Substitutions in a nanobody against a bacterial four helix bundle protein

Our target was a bacterial four helix bundle protein: MTTEKFEFEDLLVWEKAVDFADLVLDKMERLDTTRKHYRIVEQMEAACTSIAMNIAEGKGRHFDKEYLQFLYYARGSMYETITLLKIINRRRWIQDHDYYLIRSQALDIGRMLNALIRAIRKRVPKK

The binder began as this nanobody of 113 residues: EVQLVESGGGVVQPGGSLRLSCVASRINYRLKRMAWYRQTPGNQRDWLATITRSGVTWYADSVKGRFTVSRDNAKNTVYLQMNSLRPEDTALYYCRDLLEDYWGQGTLVTVSS

Predicted starting complex, target first:
Amino acid sequence: MTTEKFEFEDLLVWEKAVDFADLVLDKMERLDTTRKHYRIVEQMEAACTSIAMNIAEGKGRHFDKEYLQFLYYARGSMYETITLLKIINRRRWIQDHDYYLIRSQALDIGRMLNALIRAIRKRVPKK
Amino acid sequence: EVQLVESGGGVVQPGGSLRLSCVASRINYRLKRMAWYRQTPGNQRDWLATITRSGVTWYADSVKGRFTVSRDNAKNTVYLQMNSLRPEDTALYYCRDLLEDYWGQGTLVTVSS
Repeated sequence: MTTEKFEFEDLLVWEKAVDFADLVLDKMERLDTTRKHYRIVEQMEAACTSIAMNIAEGKGRHFDKEYLQFLYYARGSMYETITLLKIINRRRWIQDHDYYLIRSQALDIGRMLNALIRAIRKRVPKK
Repeated sequence: EVQLVESGGGVVQPGGSLRLSCVASRINYRLKRMAWYRQTPGNQRDWLATITRSGVTWYADSVKGRFTVSRDNAKNTVYLQMNSLRPEDTALYYCRDLLEDYWGQGTLVTVSS
């Protein structure tokens, strides 16, 4: 019944970021185009997977300042993902309802990530 | 080809509840990443909720707190529990396989006093 987990696996934002990356990867495999776009696909794969990876790495750090820095990296990877998604949508390589689904999940993760960033900032010692 | 089959729609008064079900037409097709949508006449289908195979869920703001998506993997079934229903929830409700892009034909929910 109980499954032992690493500490970061209890973070809802991490679980959602993993699921988000899986959705994006699946949609990248199914792009509506007549040719392969290896470079854009590789950039998207790197960006979307980095969100969860940075959250996990930050949680594993001893100091809250380090944790915070990795949360900023995760947010940056989200922005890169959304930028690539916008480009792909303008090319009409994905359907509009998939674009809005992905964007909606990204916004939800972004709100959770910003809330976590605010919480950790409060814990960082002042001088 | 897999068909998704929704059920559980009906007529209910405002404030009422309904539970929708979604199954696959083929016994050996395992439901994976699934979503619920709804559609009113003349409009696009609106996304409501998503559930992954492992049970991670996502909700549209319009239904957070009122609707709950769930699954029973032993029965290969995905559910949408709809509480505190309002007249604006009247629509045709669809389930969708997000990976293979399969849709059902929908089940009608009518909320009226």

The site we will consider lay on the target's helices, where Leu23, Leu101 and Ile102 offered nonpolar surface among charged residues such as Asp19, Asp26, Lys27 and Arg30. All structures and binding effects here were predicted by a model, and experiments might disagree. Numbering runs sequentially along each chain, without an antibody scheme. Each mutant was made from the running best, initially the starting nanobody, which could not be placed reliably on the target.

We began with Arg33Val in CDR1 and Trp58Phe in CDR2, two of the binding loops, and ended up with a weaker predicted binder. Neither design had a dependable pose, so contacts could not say why.

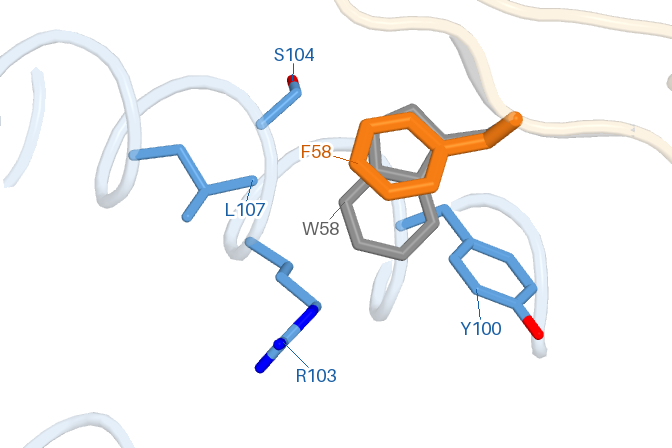
Trp58Phe near target Tyr100 and Arg103, with the old binder laid onto the new pose, the old side chain gray, the new one orange and target residues blue. These views use one predicted model apiece and draw its polar contacts as dashes; a bond that most other predictions lack is treated as absent in the text.

When Thr52Arg was introduced into CDR2, predicted binding weakened. A small hydroxyl side chain had become long and cationic, but its surroundings were uncertain.

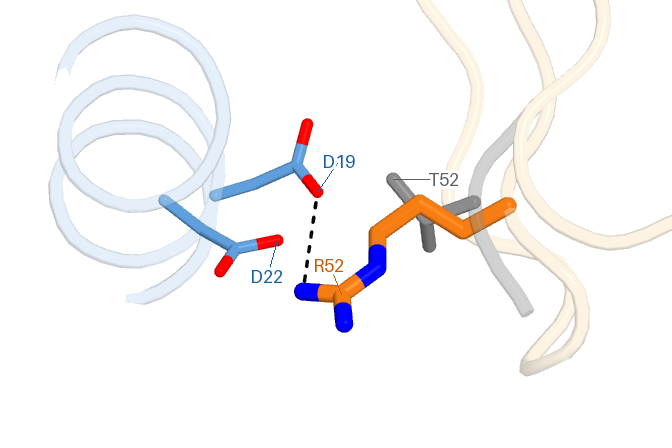
Thr52Arg beside target Asp19 and Asp22.

With Val56Lys in CDR2, the modelled target was engaged worse than by the running best. Charge replaced a small hydrophobic group, again with no reliable pose to interpret.

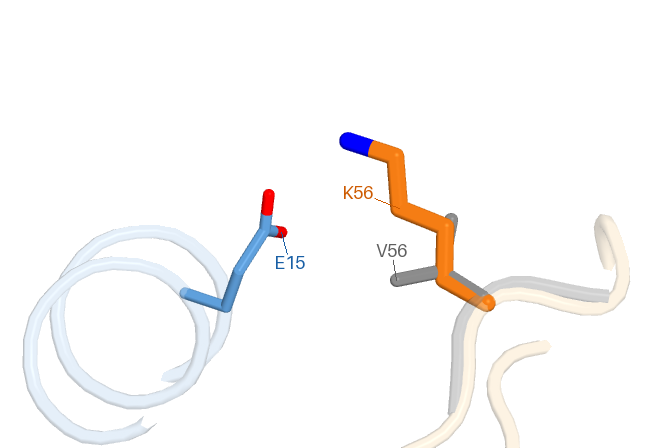
Val56Lys near target Glu15, with the binders overlaid.

Owing to Arg33Tyr and Thr52Ile, the computed complex weakened. Both made the loops less polar, but their effects could not be separated or traced to contacts.

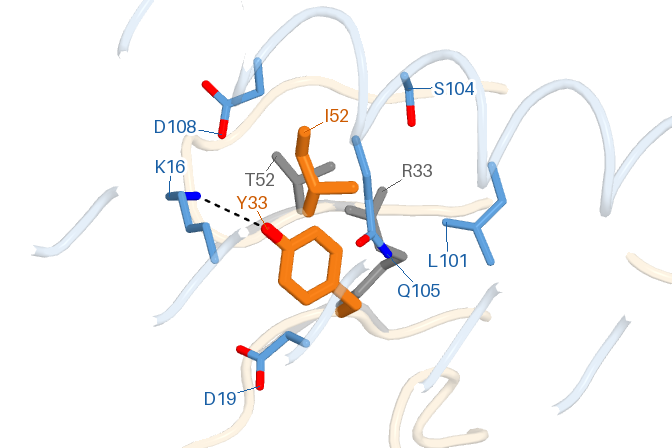
Arg33Tyr and Thr52Ile in overlay, near target Lys16, Asp19 and Gln105.

For Leu99Val in CDR3, predicted binding was about steady. The shorter hydrophobic side chain left the placement unresolved, and leucine stayed.

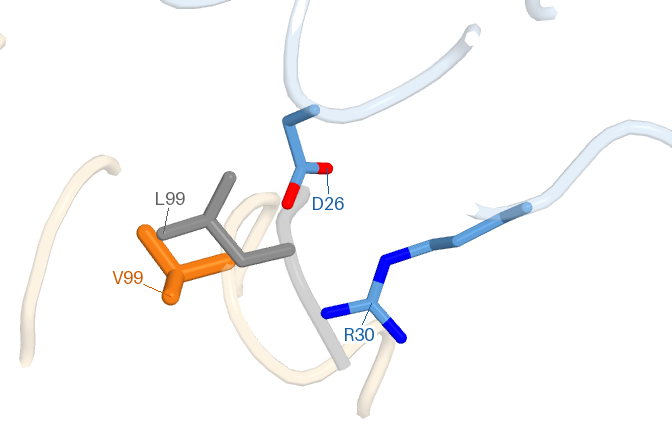
Leu99Val beside target Asp26 and Arg30.

With Val56Arg and Trp58Met in place, the mutant was predicted to underperform the running best. CDR2 gained a charge and lost an aromatic side chain, with no trustworthy contacts to explain the result.

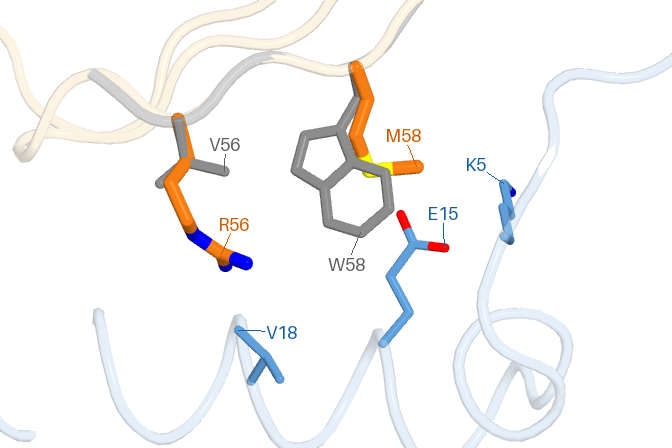
Val56Arg and Trp58Met in overlay, near target Lys5, Glu15 and Val18.

Swapping in Arg96Gly and Asp101Ala gave a weaker predicted binder. Two charged side chains were stripped from CDR3, and the binding geometry remained unclear.

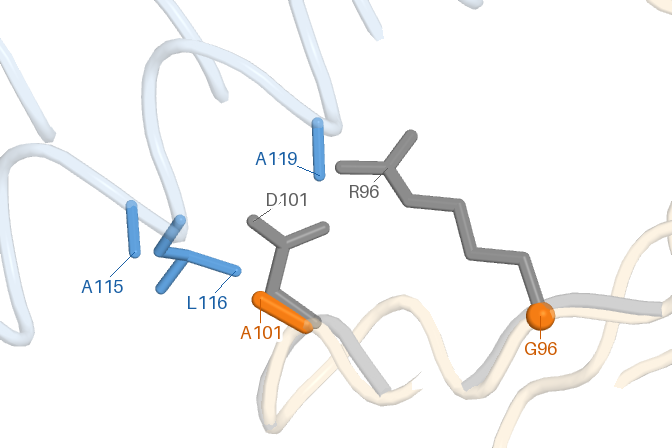
Arg96Gly and Asp101Ala in overlay, near target Ala115, Leu116 and Ala119.

When Thr52Asn and Trp58Gln were introduced, modelled binding weakened. These two amides in CDR2 brought no convincing pose, and the starting nanobody remained the running best.

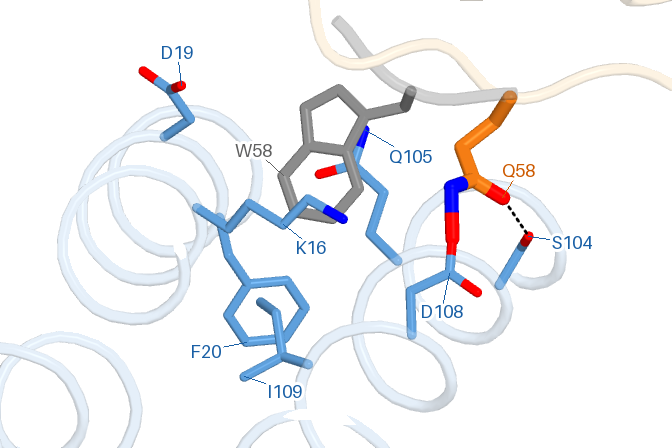
Trp58Gln among target Lys16, Phe20, Gln105 and Asp108.

With Arg33His in CDR1 and Leu98Phe in CDR3, the target was predicted to be engaged far better than by the running best. Now there was a credible pose. The binder's His33 hydrogen-bonded to target Asp22 and Asp26 and rested against Leu23. Its Phe98 nestled among target Leu23, Lys27, Asp98, Leu101 and Ile102. A broad ring plausibly suited that largely hydrophobic patch, and a compact hydrogen-bond donor its acidic edge, though neither substitution was tested alone. Both were carried forward.

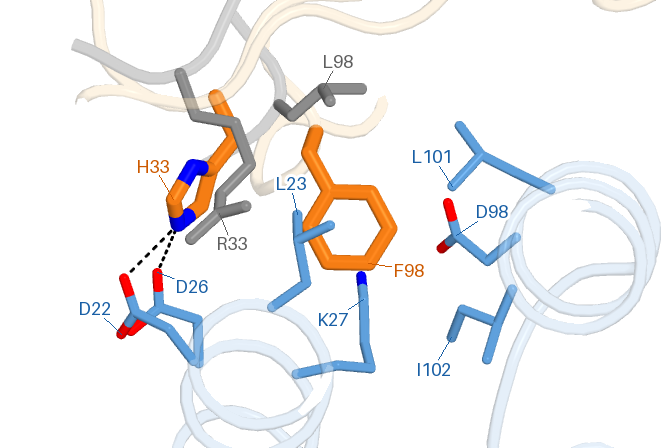
Arg33His and Leu98Phe among target Asp22, Leu23, Asp26, Leu101 and Ile102.

Owing to Val56Arg, the modelled complex weakened greatly. Valine had lain against target Glu15, Lys16 and Asp19. Arginine gained a salt bridge to Glu15 but lost the contact with Lys16. As lysine had also fared poorly here, I would infer that nonpolar packing suited this spot better than positive charge.

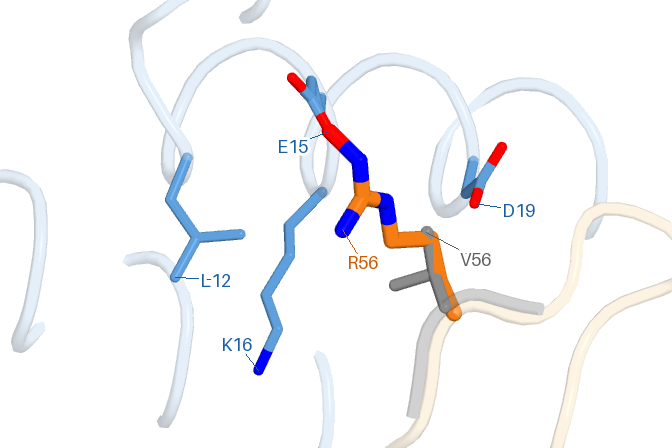
Val56Arg beside target Leu12, Glu15, Lys16 and Asp19.

For Ser54Arg with Val56Met, both in CDR2, predicted binding was higher. Methionine kept valine's contacts and also reached target Leu12, while arginine merely grazed target Asp19, to which serine had hydrogen-bonded. Elsewhere, binder Asp101 gained a hydrogen bond to target His97, those to target Asp22 and Arg30 were lost, and binder Lys32 came near the like-charged Arg30. Methionine's longer nonpolar reach may have outweighed the losses, but the credit belonged to the pair, and both joined the running best.

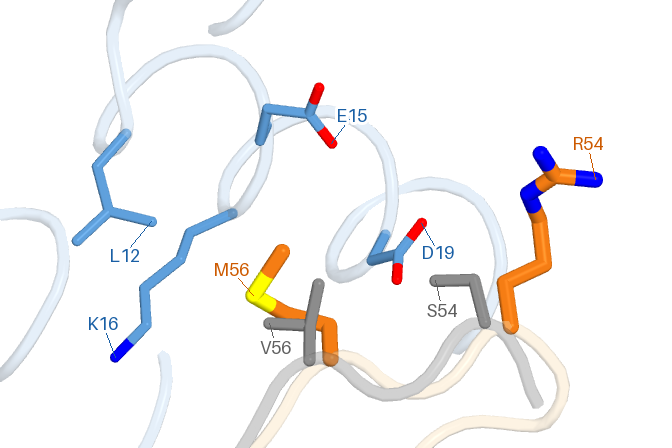
Ser54Arg and Val56Met beside target Leu12, Glu15, Lys16 and Asp19.

With Arg54Asn and Leu99Arg in place, the binder appeared in the model to underperform the running best. Asparagine restored a hydrogen bond to target Asp19. However, leucine had leaned on target Asp26 and Arg30, and arginine kept only the Asp26 packing while bringing its charge near Arg30. Binder Asp101 also lost hydrogen bonds to target Gln95 and His97. Repulsion and these losses may both have contributed.

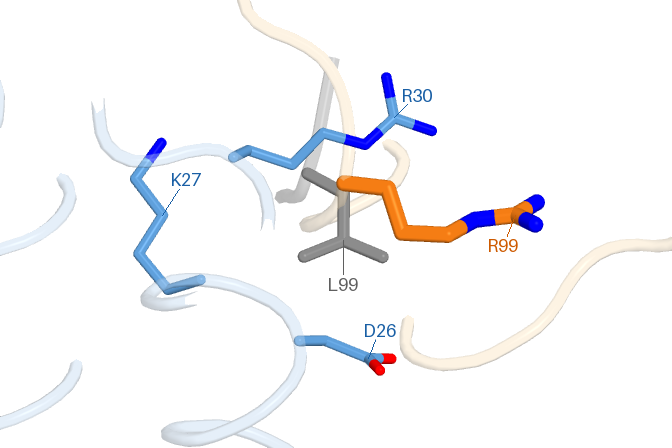
Leu99Arg beside target Asp26, Lys27 and Arg30.

Swapping in Thr52Tyr and Leu99Asp left a far weaker predicted binder. Threonine had hydrogen-bonded to target Asp19, and leucine had covered target Asp26 and Arg30, but the mutant could no longer be placed reliably. Crowding by tyrosine or repulsion between aspartates was possible, though no contacts could confirm either.

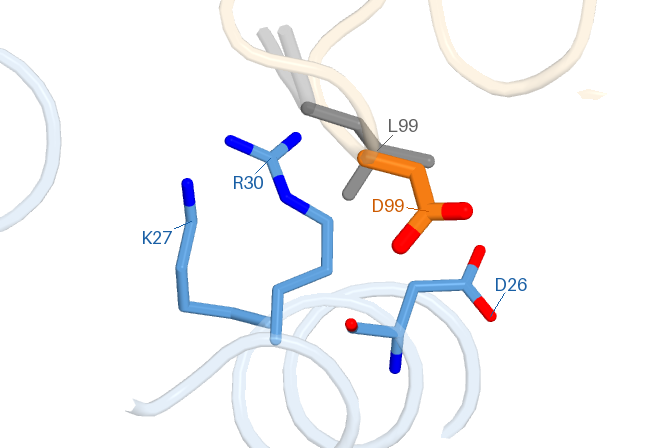
Leu99Asp near target Asp26, Lys27 and Arg30.

When Arg96Tyr was introduced into CDR3, predicted binding improved greatly. Arginine had formed a salt bridge with target Asp98, but sat near the positive Lys27. Tyrosine hydrogen-bonded to target His97 and Asp98 and kept the packing against His97. The binder's framework Tyr37 also gained contacts with target His97 and Leu101, although binder Asp101 lost its hydrogen bonds to target Gln95 and His97. The neutral ring probably relieved repulsion while preserving polar contacts, and it was carried forward.

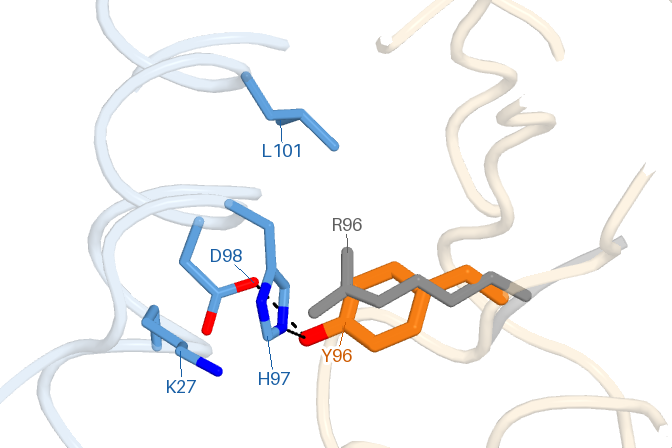
Arg96Tyr among target Lys27, His97, Asp98 and Leu101.

With Leu99Lys and Asp101Gln in place, the modelled target was engaged about as well as by the running best. Lysine made salt bridges to target Asp26 and Glu29, though it lay near Arg30. Glutamine gave up aspartate's salt bridge to target Lys27, but also its repulsion with Asp98. Framework salt bridges to target Asp108 and Arg111 disappeared too. Gains and losses seemingly cancelled, and neither substitution was kept.

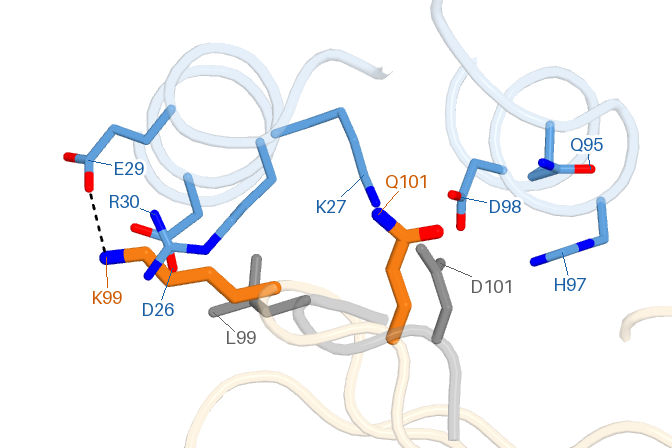
Leu99Lys and Asp101Gln among target Asp26, Lys27, Glu29, Arg30 and Asp98.

Owing to Thr50Val in CDR2, the computed complex weakened. Threonine had touched and hydrogen-bonded to target Gln105, whereas valine met target Leu101 instead. Binder Asp61 also lost its salt bridge to target Arg111. Since threonine and valine are nearly the same size, the hydroxyl was probably what mattered.

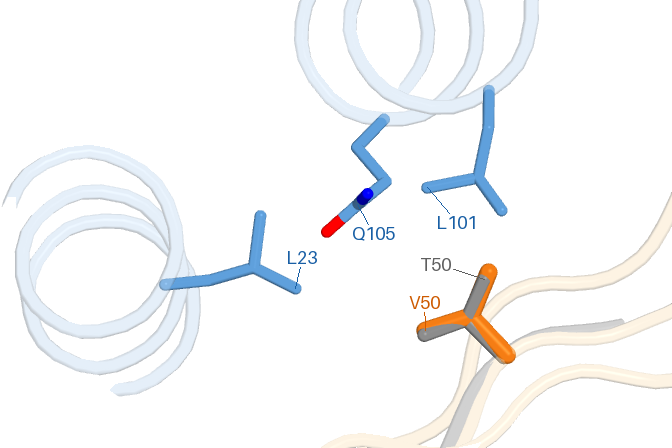
Thr50Val beside target Leu23, Leu101 and Gln105.

For His33Arg with Trp58Arg, predicted binding was far lower. Histidine had contacted target Leu23 and Asp26. Tryptophan had spread across target Lys16, Asp19, Phe20, Gln105, Asp108 and Ile109, hydrogen-bonding to Asp108 and the Gln105 backbone. With both rings replaced, the pose became uncertain, and the loss could not be assigned to either substitution.

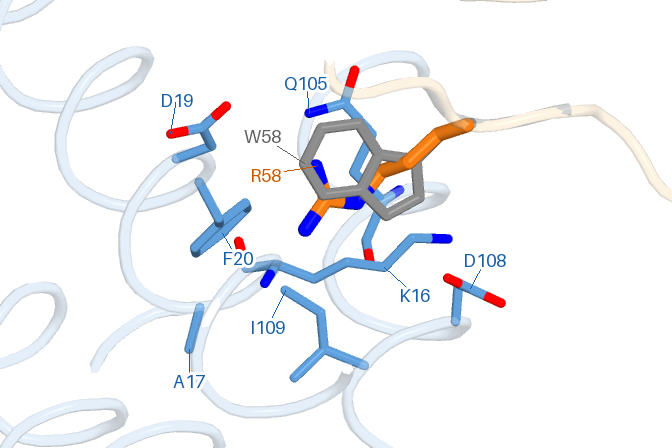
Trp58Arg laid onto the earlier design's pose, near target Lys16, Phe20, Gln105 and Ile109.

With Thr57Leu and Trp58Asp in CDR2, the binder was predicted to fall far short of the running best. Leucine kept threonine's backbone hydrogen bond to target Lys16. Aspartate bonded to target Ser104 and the Gln105 backbone, but surrendered tryptophan's broad packing and put negative charge beside target Asp108. Binder Thr50 also lost its hold on target Gln105. Losing tryptophan was the likelier cause, although it was not isolated.

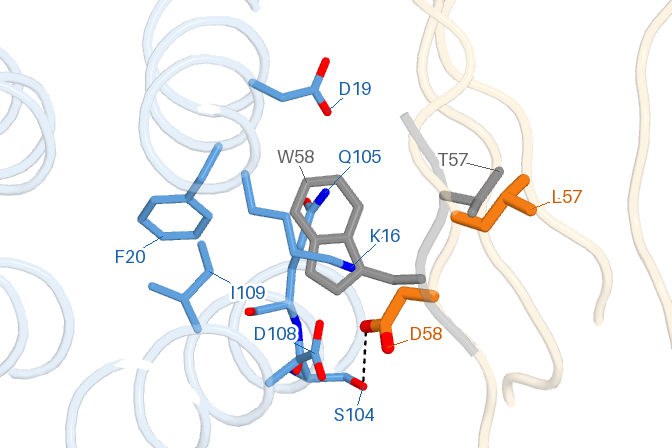
Thr57Leu and Trp58Asp among target Lys16, Ser104, Gln105 and Asp108.

The best design overall carried Arg33His, Ser54Arg, Val56Met, Arg96Tyr and Leu98Phe, and was predicted to bind far better than the start, with a confidently modelled interface. Here is its sequence: EVQLVESGGGVVQPGGSLRLSCVASRINYRLKHMAWYRQTPGNQRDWLATITRRGMTWYADSVKGRFTVSRDNAKNTVYLQMNSLRPEDTALYYCYDFLEDYWGQGTLVTVSS

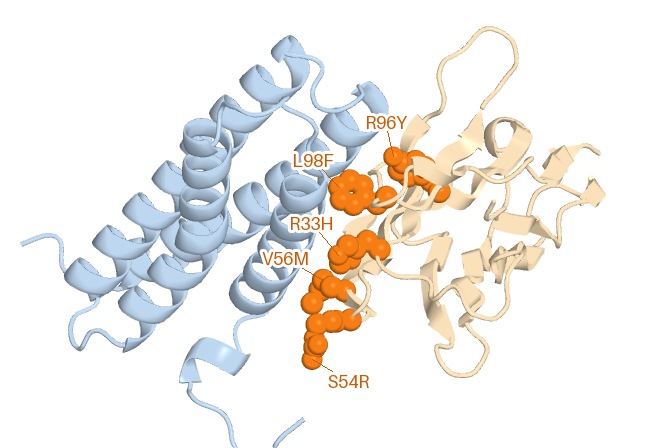
The whole final complex, with the target pale blue, the binder pale orange and side chains that differ from the start as orange spheres.

So what did this target want? The predictions favored aromatic side chains in the binder's CDR3: Tyr96 against target His97 and Asp98, the clearest single gain, and Phe98 on the target's Leu23, Leu101 and Ile102, together with binder His33 at the acidic edge. In CDR2 they favored a nonpolar side chain such as methionine at 56, a hydroxyl at 50 for target Gln105, and small, polar Thr52 for target Asp19. Binder Trp58 appeared to be an anchor, since every mutant lacking it fared worse, though each carried a second substitution.

The predictions disfavored positive charge at binder position 56, bulk at 52 and loss of the hydroxyl at 50, while position 99 tolerated valine and, alongside Asp101Gln, lysine. On this surface of mixed charges, they generally favored close packing and neutral hydrogen bonds over a salt bridge that brought a like charge nearby.